The target is a bacterial Smr domain-containing protein: MDLHTFAPRDLPDVVRDYLEECVTHGFREVRLIHGRGTGTQRRIVRSVLTGNPLVESFADAPPERGGWGATVVRLREGPHTAHKDR

The starting antibody Fv, numbered sequentially along each chain, is: VH: QVQLVQSGGGVVQPRRSLRLSCAASGFLFITKDMHWVRQAPGKGLEWVAVILHDGSEKYYADSVKGRFTVSRDNSKNTLYLQMNSLRAEDTSVYYCARLLHVHGLLPWEEATLSTWGQGTLVTVSS VL: QPVLTQPPSASGSPGQRVTISCSGSSSNIGSMSVNWYQQLPGTAPKLLIYSNNKRPSGVPDRFSGSKSGTSASLAISGLQSEDEAVYYCAAGDSSNAYVAVFGGGTKLTVL

In silico complex, binder last:
């Protein structure tokens, strides 16, 4: 998801809403594009990811996928996919 | 509760202008593309316009292109349709509707409309 | 003129199964998800089916959707009087994914 167009104050809500929809649709990995800039968006995004119960892990994207201008997020299974896996 | 509440309809003469409003609540407006769809009396649904979640792109049906302008104010959670050079064939109930998903989540489902407003009648007559 | 083709009317008796067809092209139904909308008399349309065959929360499982090639179908089993409505199929278009195209609507009468 490209986050460049959002104001920093909106990023926590946007990221939380996006991750909830991703889990509902069974995604296990997503990429958040925040850019390099001053690093402000990256810090906000990573702070939100740290506290989010849907997040299994996250890391900077590999260089070919945006490097530290993007964050790759691995998601825990949602209720719908958890039922299928058991 | 997801809601779209519409206002701004009425009776106007041909070649005049009218602005419709659609106020959103109960969801994160800034992540959703917004659409206008109209229905002439006794007729089917006709897609009118879309504006992307950030306002960066706008698309129109050929029947309204150059006369209608869609816009949004994300600070007010409000969608607008400016209708200029109105014609008798523009007489319709106008609905606003939101995209089901966060913009860009599913590329093949960028036009699935989940929540609709109550509709606003626009009558163009002399 | 509607982009997608639907029969203008359909009917069935309570408890029966009725199907409503929708015909399009490779650029819409053939490439994009099919949606169905229900419009009860005097009300706004409501999303009934999305992603060809998925039901939103609150839509009974007697409503089902399917798609084959450039055609789609809505099936309503166990027909009830409250199912009397106009049903629209819709899809995006591969030339512009943000644009919705609609069928002309099918008026379902419950006998």
């Amino acid at each position: 998801m490209d986050l460049h167009t959002f104001a920093p104050r909106d990023l926590p809500d946007v990221v939380r809403d996006y991750l909830e929809e991703c889990v509902t649709h069974g995604f296990r990995e997503v990429r958040l594009i925040h850019g390099r800039g001053t690093g402000t968006q990256r810090r906000i995004v990573r702070s939100v990811l740290t506290g989010n119960p849907l997040v299994e892990s996250f890391a900077d994207a590999p260089p070919e996928r945006g490097g530290w201008g993007a964050t790759v997020v691995r998601l825990r299974e949602g209720p719908h996919t958890a039922h299928k896996d058991r | 509760q997801v809601q779209l509440v519409q206002s701004g309809g009425g009776v106007v003469q041909p070649r005049r202008s009218l602005r419709l409003s659609c106020a959103a609540s109960g969801f994160l407006f800034i992540t959703k593309d917004m659409h206008w769809v109209r229905q002439a009396p006794g007729k089917g649904l006709e897609w009118v316009a879309v504006i992307l979640h950030d306002g960066s792109e706008k698309y129109y049906a050929d029947s309204v292109k150059g006369r209608f302008t869609v816009s949004r104010d994300n600070s007010k959670n409000t969608l607008y349709l400016q209708m200029n050079s109105l014609r008798a064939e523009d007489t319709s109930v106008y609905y606003c509707a939101r995209l089901l998903h966060v913009h860009g989540l599913l590329p093949w489902e960028e036009a699935t409309l989940s929540t609709w407003g109550q509709g606003t009648l626009v009558t163009v007559s002399s | 003129q509607p982009v997608l083709t639907q029969p203008p009317s359909a009917s069935g008796s309570p408890g029966q199964r009725v199907t409503i067809s929708c015909s399009g092209s490779s650029s819409n139904i053939g490439s994009m998800s099919v949606n169905w909308y229900q419009q009860l008399p005097g009300t706004a349309p409501k999303l009934l089916i999305y992603s060809n065959n998925k039901r939103p929360s609150g839509v009974p499982d007697r409503f089902s959707g399917s798609k084959s090639g450039t055609s789609a179908s809505l099936a309503i089993s166990g027909l009830q009087s409250e199912d009397e409505a106009v049903y629209y199929c819709a899809a995006g278009d591969s030339s512009n994914a943000y644009v919705a195209v609609f069928g002309g609507g099918t008026k379902l009468t419950v006998l």

All structures and binding outcomes here are computed by a model rather than measured.

## Candidate 1

VH Leu105 rests against target Tyr18, Glu21, Cys22, His25 and Phe27. Does VH Leu105→Gly improve or worsen predicted binding?

Prediction: It worsens it, and the starting design remains the incumbent, the best so far. The candidate has no reliable pose, but removing the side chain probably leaves this largely aromatic patch uncovered.

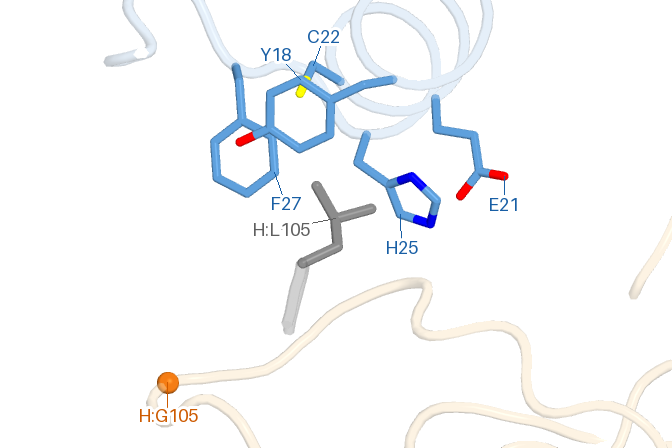
VH Leu105→Gly laid onto the earlier pose, with the old residue gray, the new one orange, and target Tyr18, Glu21, Cys22, His25 and Phe27 blue. These views use one predicted model apiece and draw its polar contacts as dashes; the text counts only contacts that most of the models share.

## Candidate 2

VH Leu28 lies against target Asp13, Val14 and Asp17. Is VH Leu28→His a good or bad idea?

Prediction: A bad idea here; modelled binding drops. No trustworthy pose shows why, though histidine may cover Val14 less well than leucine does.

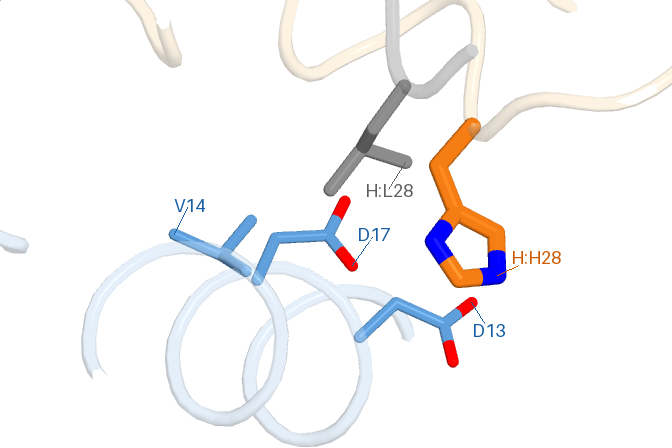
VH Leu28→His beside target Asp13, Val14 and Asp17.

## Candidate 3

VH Leu28→His and Leu105→Gly now come with VH Leu106→Phe, where the leucine touches target His25 and Phe27. Does this candidate gain or lose predicted affinity?

Prediction: It gains, and becomes the incumbent. The pose shifts, and VH Phe106 covers target Tyr18, Glu21, Cys22, His25 and Phe27, the patch VH Leu105 used to hold. VH His28 hydrogen-bonds to target Asp17, and VH His53 to target Thr5. Plausibly glycine makes room for the ring, and the new pose suits histidine. Mutations that lose separately can belong to a winning combination.

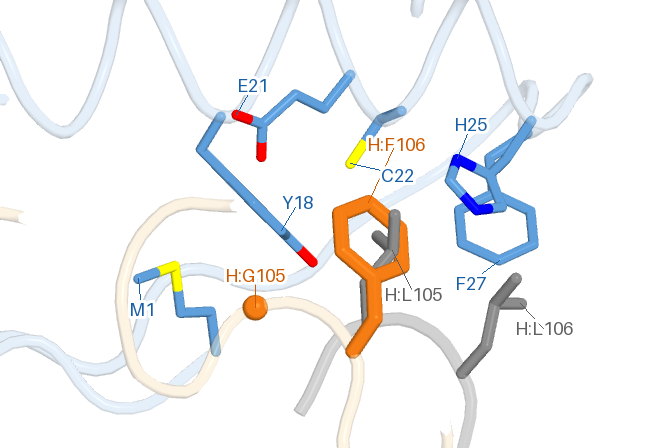
VH Leu106→Phe and Leu105→Gly with target Met1, Tyr18, Glu21, Cys22, His25 and Phe27.

## Candidate 4

VH Gly105 only grazes target Met1 and Tyr18. Before VH Gly105→Leu goes on an order sheet, is it expected to hurt binding?

Prediction: Yes, computed binding suffers greatly. The restored leucine contacts target Tyr18 and Glu21, while VH Phe106 loses its hold on them. The bulky neighbours appear to compete for the same surface.

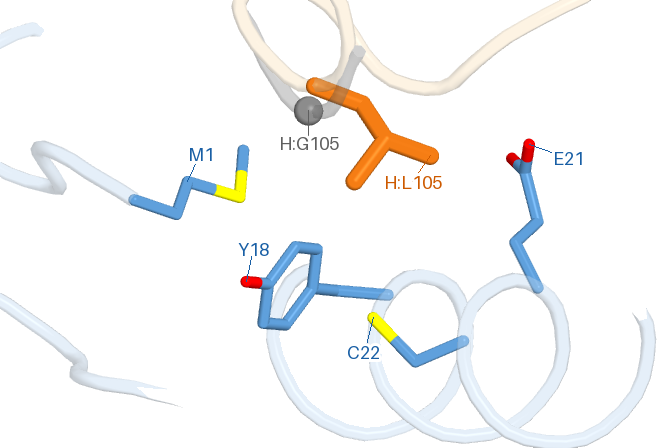
VH Gly105→Leu with target Met1, Tyr18, Glu21 and Cys22.

## Candidate 5

VH Val102 touches target Met1, Asp17 and Glu21, and its backbone hydrogen-bonds to Glu21. Does VH Val102→Asp render the binder less effective?

Prediction: Yes, far less effective in the model. No dependable pose emerges, but a carboxylate here would likely be repelled by target Asp17 and Glu21 and be costly to bury.

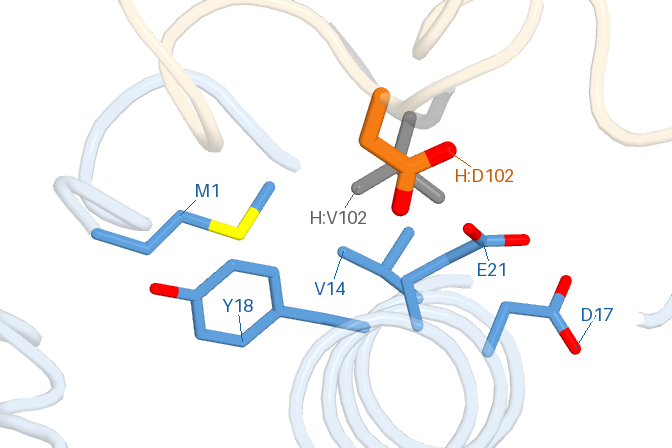
VH Val102→Asp with target Met1, Val14, Asp17, Tyr18 and Glu21.

## Candidate 6

VH Lys32 forms a salt bridge with target Glu21, while VH Gly105 borders the aromatic patch that VH Phe106 covers. Do VH Lys32→Asp, Gly105→Ala and Phe106→Pro improve or worsen predicted binding?

Prediction: They worsen it sharply, leaving the pose uncertain. Reversing the charge facing Glu21 and removing the aromatic ring are both plausible causes, but their effects cannot be separated.

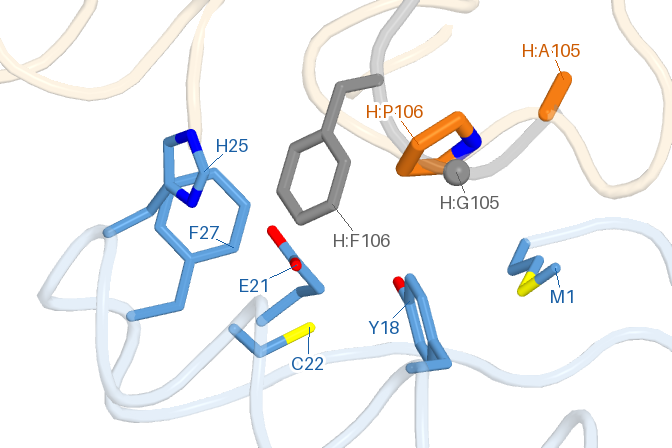
VH Phe106→Pro and Gly105→Ala with target Met1, Tyr18, Glu21, Cys22, His25 and Phe27.

## Candidate 7

VL framework residue Tyr50 brushes target Thr24, VL Ser51 brushes target His25, and VL Asn53 makes no lasting contact. Are VL Tyr50→His, Ser51→Phe and Asn53→Asp a good or bad idea?

Prediction: Neither, really. Modelled binding holds about steady, and the incumbent stays. The new histidine and phenylalanine only skim target His25 and the aspartate finds no partner, suggesting that this rim contributes little.

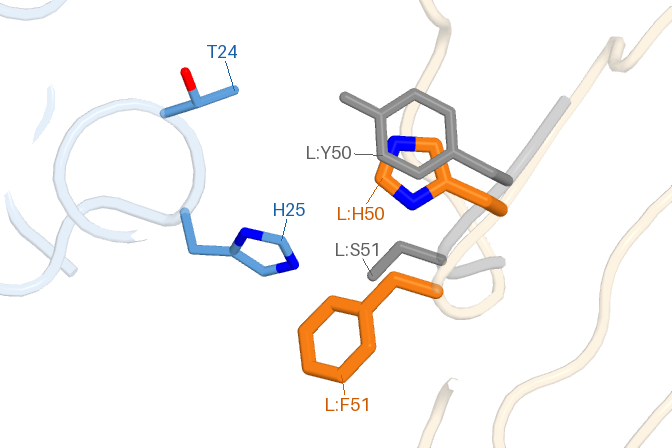
VL Tyr50→His and Ser51→Phe near target Thr24 and His25.

## Candidate 8

VL Asn53→Arg puts a positive charge at that same unengaged CDR-L2 position. Does the candidate gain or lose predicted affinity?

Prediction: Neither; it is essentially unchanged, and the mutation is not kept. Arginine also finds no stable partner, which may explain why either charge is tolerated here.

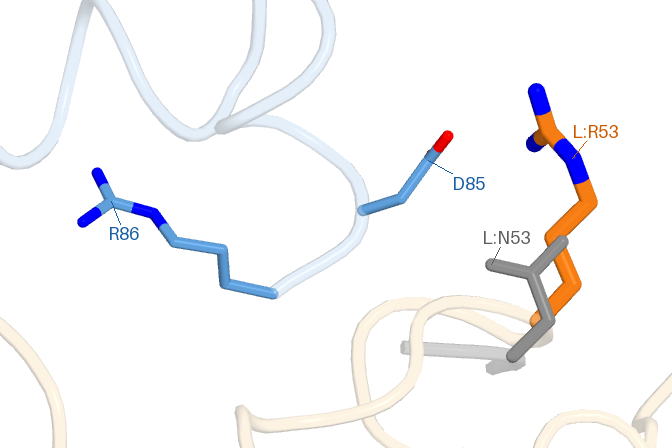
VL Asn53→Arg with target Asp85 and Arg86.

## Candidate 9

VH Asp54 scarcely reaches target Thr5, VH Trp108 leans on target Phe27, and VH Glu109 hydrogen-bonds to target His25. Before anyone orders VH Asp54→Tyr, Trp108→Glu and Glu109→Asp, are they expected to hurt binding?

Prediction: No, they are predicted to help, and all enter the incumbent. VH Tyr54 lies against target Phe6 and Ala7, hydrogen-bonding to the Ala7 backbone and to Asp10. VH His53 gains a hydrogen bond to the target Thr5 backbone, while VH Glu108 and Asp109 disengage. The tyrosine's contacts may outweigh those losses, though this candidate does not isolate them.

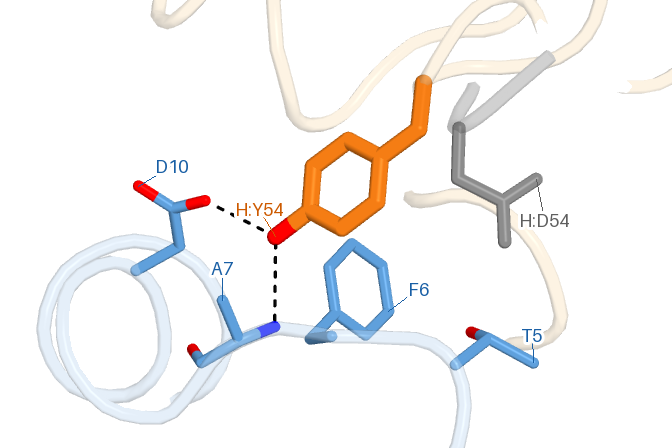
VH Asp54→Tyr with target Thr5, Phe6, Ala7 and Asp10.

## Candidate 10

VH Tyr54 hydrogen-bonds to target Ala7 and Asp10, VH His101 touches and hydrogen-bonds to target His25, and VH Phe106 covers the aromatic patch. Do VH Tyr54→Phe, His101→Asn and Phe106→Tyr render the binder less effective?

Prediction: Yes, far less effective in the model, with no credible pose. Position 54 loses its hydrogen-bonding hydroxyl, 101 loses its ring, and 106 gains a hydroxyl that may not fit. Any of these conservative-looking mutations could be responsible.

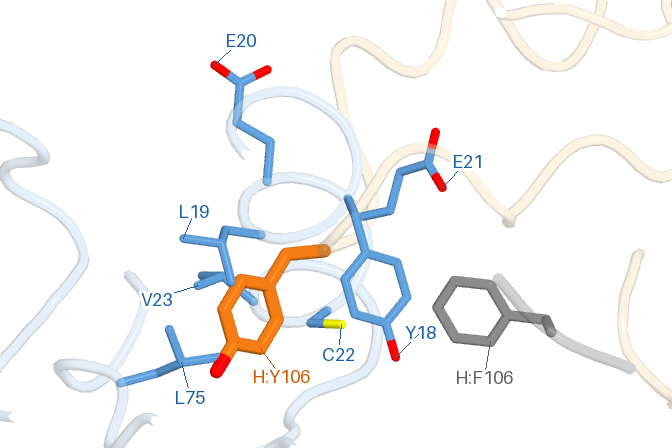
VH Phe106→Tyr laid onto the earlier pose, with target residues including Tyr18, Leu19, Glu21, Cys22 and Leu75.

## Candidate 11

VH Leu99, in CDR-H3, has no persistent contact with the target. Does VH Leu99→Pro improve or worsen predicted binding?

Prediction: It improves it, and proline joins the incumbent. Proline also stays off the target, but VH Val102 trades target Asp17 for Val14 and Tyr18, and the VH Gly105 backbone hydrogen-bonds to target Arg86. By restricting the backbone, proline may shape the loop so that valine meets more hydrophobic partners.

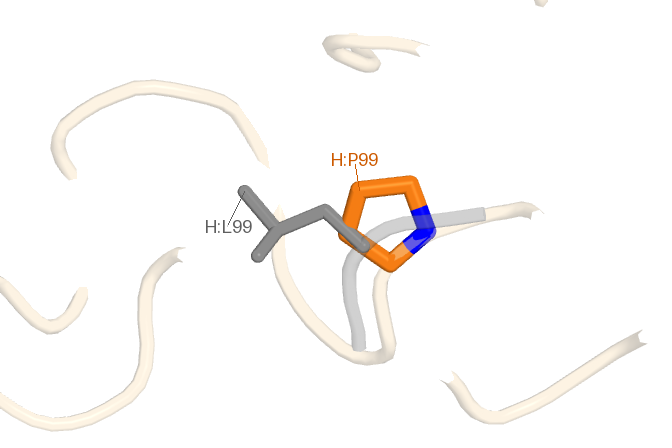
VH Leu99→Pro, with no target residue close enough to draw.

## Candidate 12

VH Ile30 sits against target Asp10. Is VH Ile30→Asp a good or bad idea?

Prediction: A bad idea; modelled binding drops steeply. The new carboxylate lies close to Asp10, VH Thr31 loses target Asp13, and VH Val102 no longer rests on target Val14 and Glu21. Repulsion between like charges probably unsettles the wider interface.

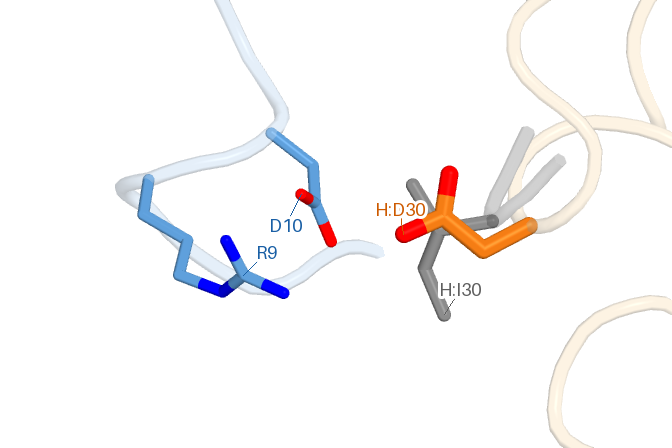
VH Ile30→Asp near target Arg9 and Asp10.

## Candidate 13

VH Tyr54 engages target Phe6, Ala7 and Asp10, VH Gly104 grazes target Met1, and VL Tyr50 skims target Thr24 and His25. With VH Tyr54→Arg, VH Gly104→Asp and VL Tyr50→Thr, is predicted affinity gained or lost?

Prediction: Much is lost, and the binder cannot be placed reliably. Arginine could in principle pair with Asp10, but losing the tyrosine ring or adding an acid to CDR-H3 may cost more. The cause remains unresolved.

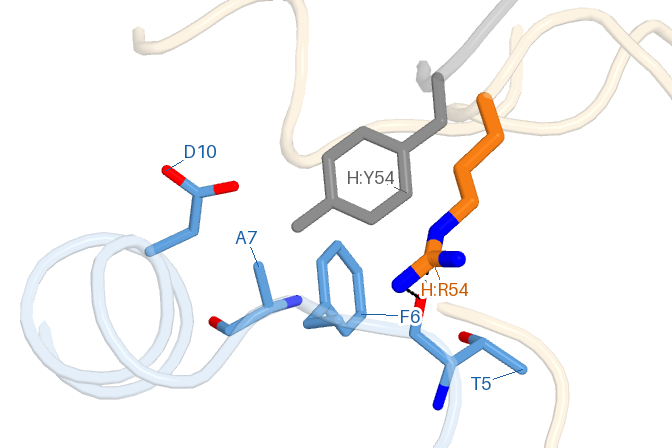
VH Tyr54→Arg with target Thr5, Phe6, Ala7 and Asp10.

## Candidate 14

VL Ala97, in CDR-L3, makes no regular target contact. Before VL Ala97→Pro is ordered, is it expected to hurt binding?

Prediction: No, it is essentially neutral in the model, and the incumbent stays. The hydrogen bond from VH Gly105 to target Arg86 disappears, as does a like-charge approach between VL Lys54 and target Lys84. These changes may cancel, or both may be minor.

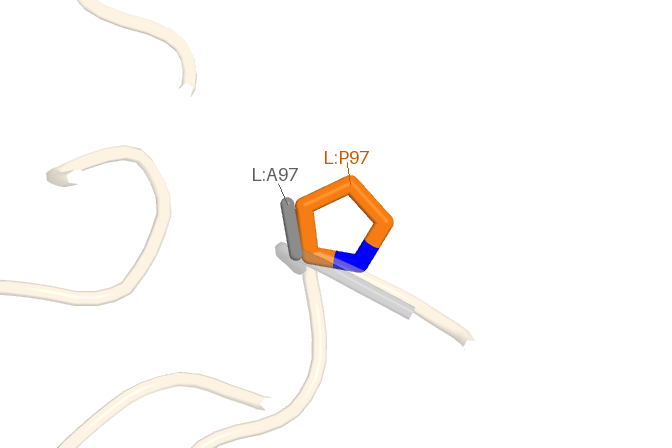
VL Ala97→Pro, with no target residue near enough to show.

## Candidate 15

VH Tyr54 holds target Phe6, Ala7 and Asp10, VH Phe106 spans the aromatic patch and target Arg86, and VL Ser51 brushes target His25. Do VH Tyr54→Gln, VH Phe106→Leu and VL Ser51→Phe render the binder less effective?

Prediction: Yes, less effective as modelled. Glutamine hydrogen-bonds to the target Thr5 backbone instead, leucine reaches only target His25 and Phe27, and VH His101 loses target Glu21. VL Phe51 settles against His25, but apparently cannot make up for the surface that the smaller VH residues give up.

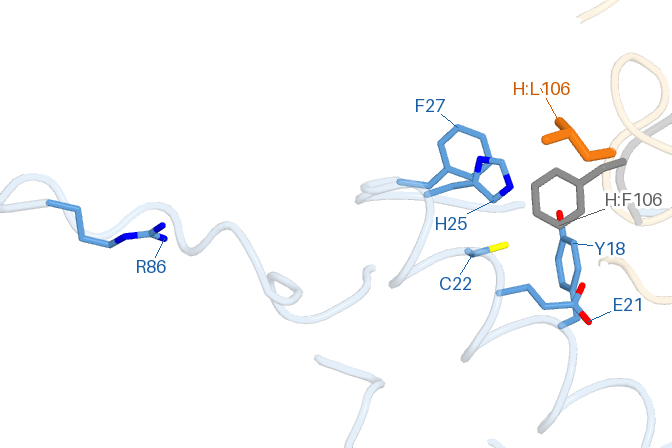
VH Phe106→Leu with target Tyr18, Glu21, Cys22, His25, Phe27 and Arg86.

## Candidate 16

VH His28 touches target Asp13 and hydrogen-bonds to target Asp17. Does the reversion VH His28→Leu improve or worsen predicted binding?

Prediction: It worsens it greatly. Leucine keeps Asp13 but cannot hydrogen-bond to Asp17, and VH His101 loses its hydrogen bond to target His25. Since leucine beats histidine in the starting design, the preference here probably depends on the pose set by the other mutations.

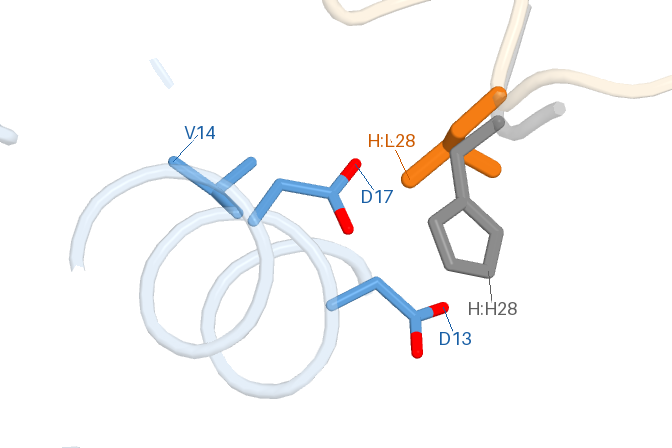
VH His28→Leu beside target Asp13, Val14 and Asp17.

## Candidate 17

VH Ile30 touches target Asp10, VH His53 engages target Thr5 and Phe6, and VH Tyr54 meets target Phe6, Ala7 and Asp10. Are VH Ile30→Leu, His53→Thr and Tyr54→Asp a good or bad idea?

Prediction: A bad idea; computed binding falls sharply. Leucine retains Asp10, but threonine hardly reaches Phe6 and aspartate only grazes Thr5. The loss of CDR-H2's grip is the likeliest explanation, although no single mutation is isolated.

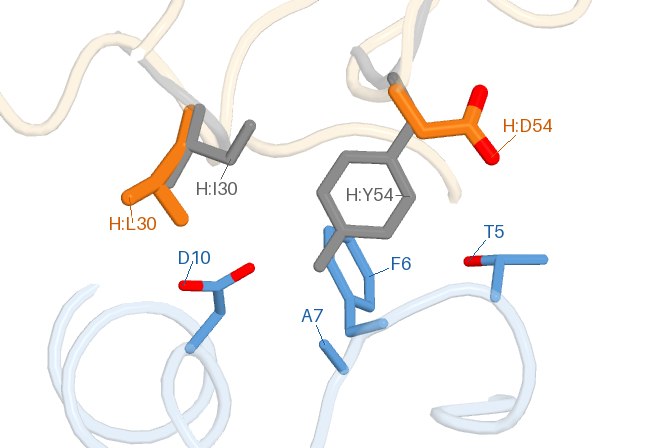
VH Tyr54→Asp and Ile30→Leu with target Thr5, Phe6, Ala7 and Asp10.

## The resulting design

Candidate 11 is the best overall, with far better predicted binding than the start and a moderately confident interface. It carries VH Leu28→His, Asp54→Tyr, Leu99→Pro, Leu105→Gly, Leu106→Phe, Trp108→Glu and Glu109→Asp, with VL unchanged.

Its sequence is: VH: QVQLVQSGGGVVQPRRSLRLSCAASGFHFITKDMHWVRQAPGKGLEWVAVILHYGSEKYYADSVKGRFTVSRDNSKNTLYLQMNSLRAEDTSVYYCARPLHVHGGFPEDEATLSTWGQGTLVTVSS VL: QPVLTQPPSASGSPGQRVTISCSGSSSNIGSMSVNWYQQLPGTAPKLLIYSNNKRPSGVPDRFSGSKSGTSASLAISGLQSEDEAVYYCAAGDSSNAYVAVFGGGTKLTVL

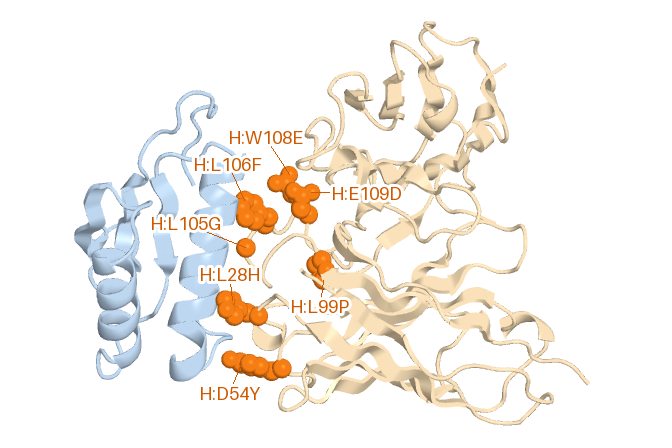
The final complex, with the target pale blue, the binder pale orange and side chains that differ from the start as orange spheres.

The predictions favor an interface carried by VH. In CDR-H3, they favor phenylalanine at 106 over target Tyr18, Cys22, His25 and Phe27, with glycine at 105 leaving it room. Histidine at 101 meets target Glu21 and His25, hydrophobic valine at 102 meets target Val14 and Tyr18, and proline at 99 seems to position the loop.

In CDR-H2, they favor rings that also hydrogen-bond, with VH His53 and Tyr54 along target Thr5, Phe6, Ala7 and Asp10. CDR-H1 faces the acidic helix, where the preferred design sets VH His28 against target Asp17, uncharged VH Ile30 against target Asp10, and VH Lys32 against target Glu21.

The predictions disfavor acids at VH 30 and 102 and, in this pose, leucine at VH 28 or 105. Every combination that replaces VH Tyr54 or Phe106 also fares worse, while the candidates confined to VL make little predicted difference.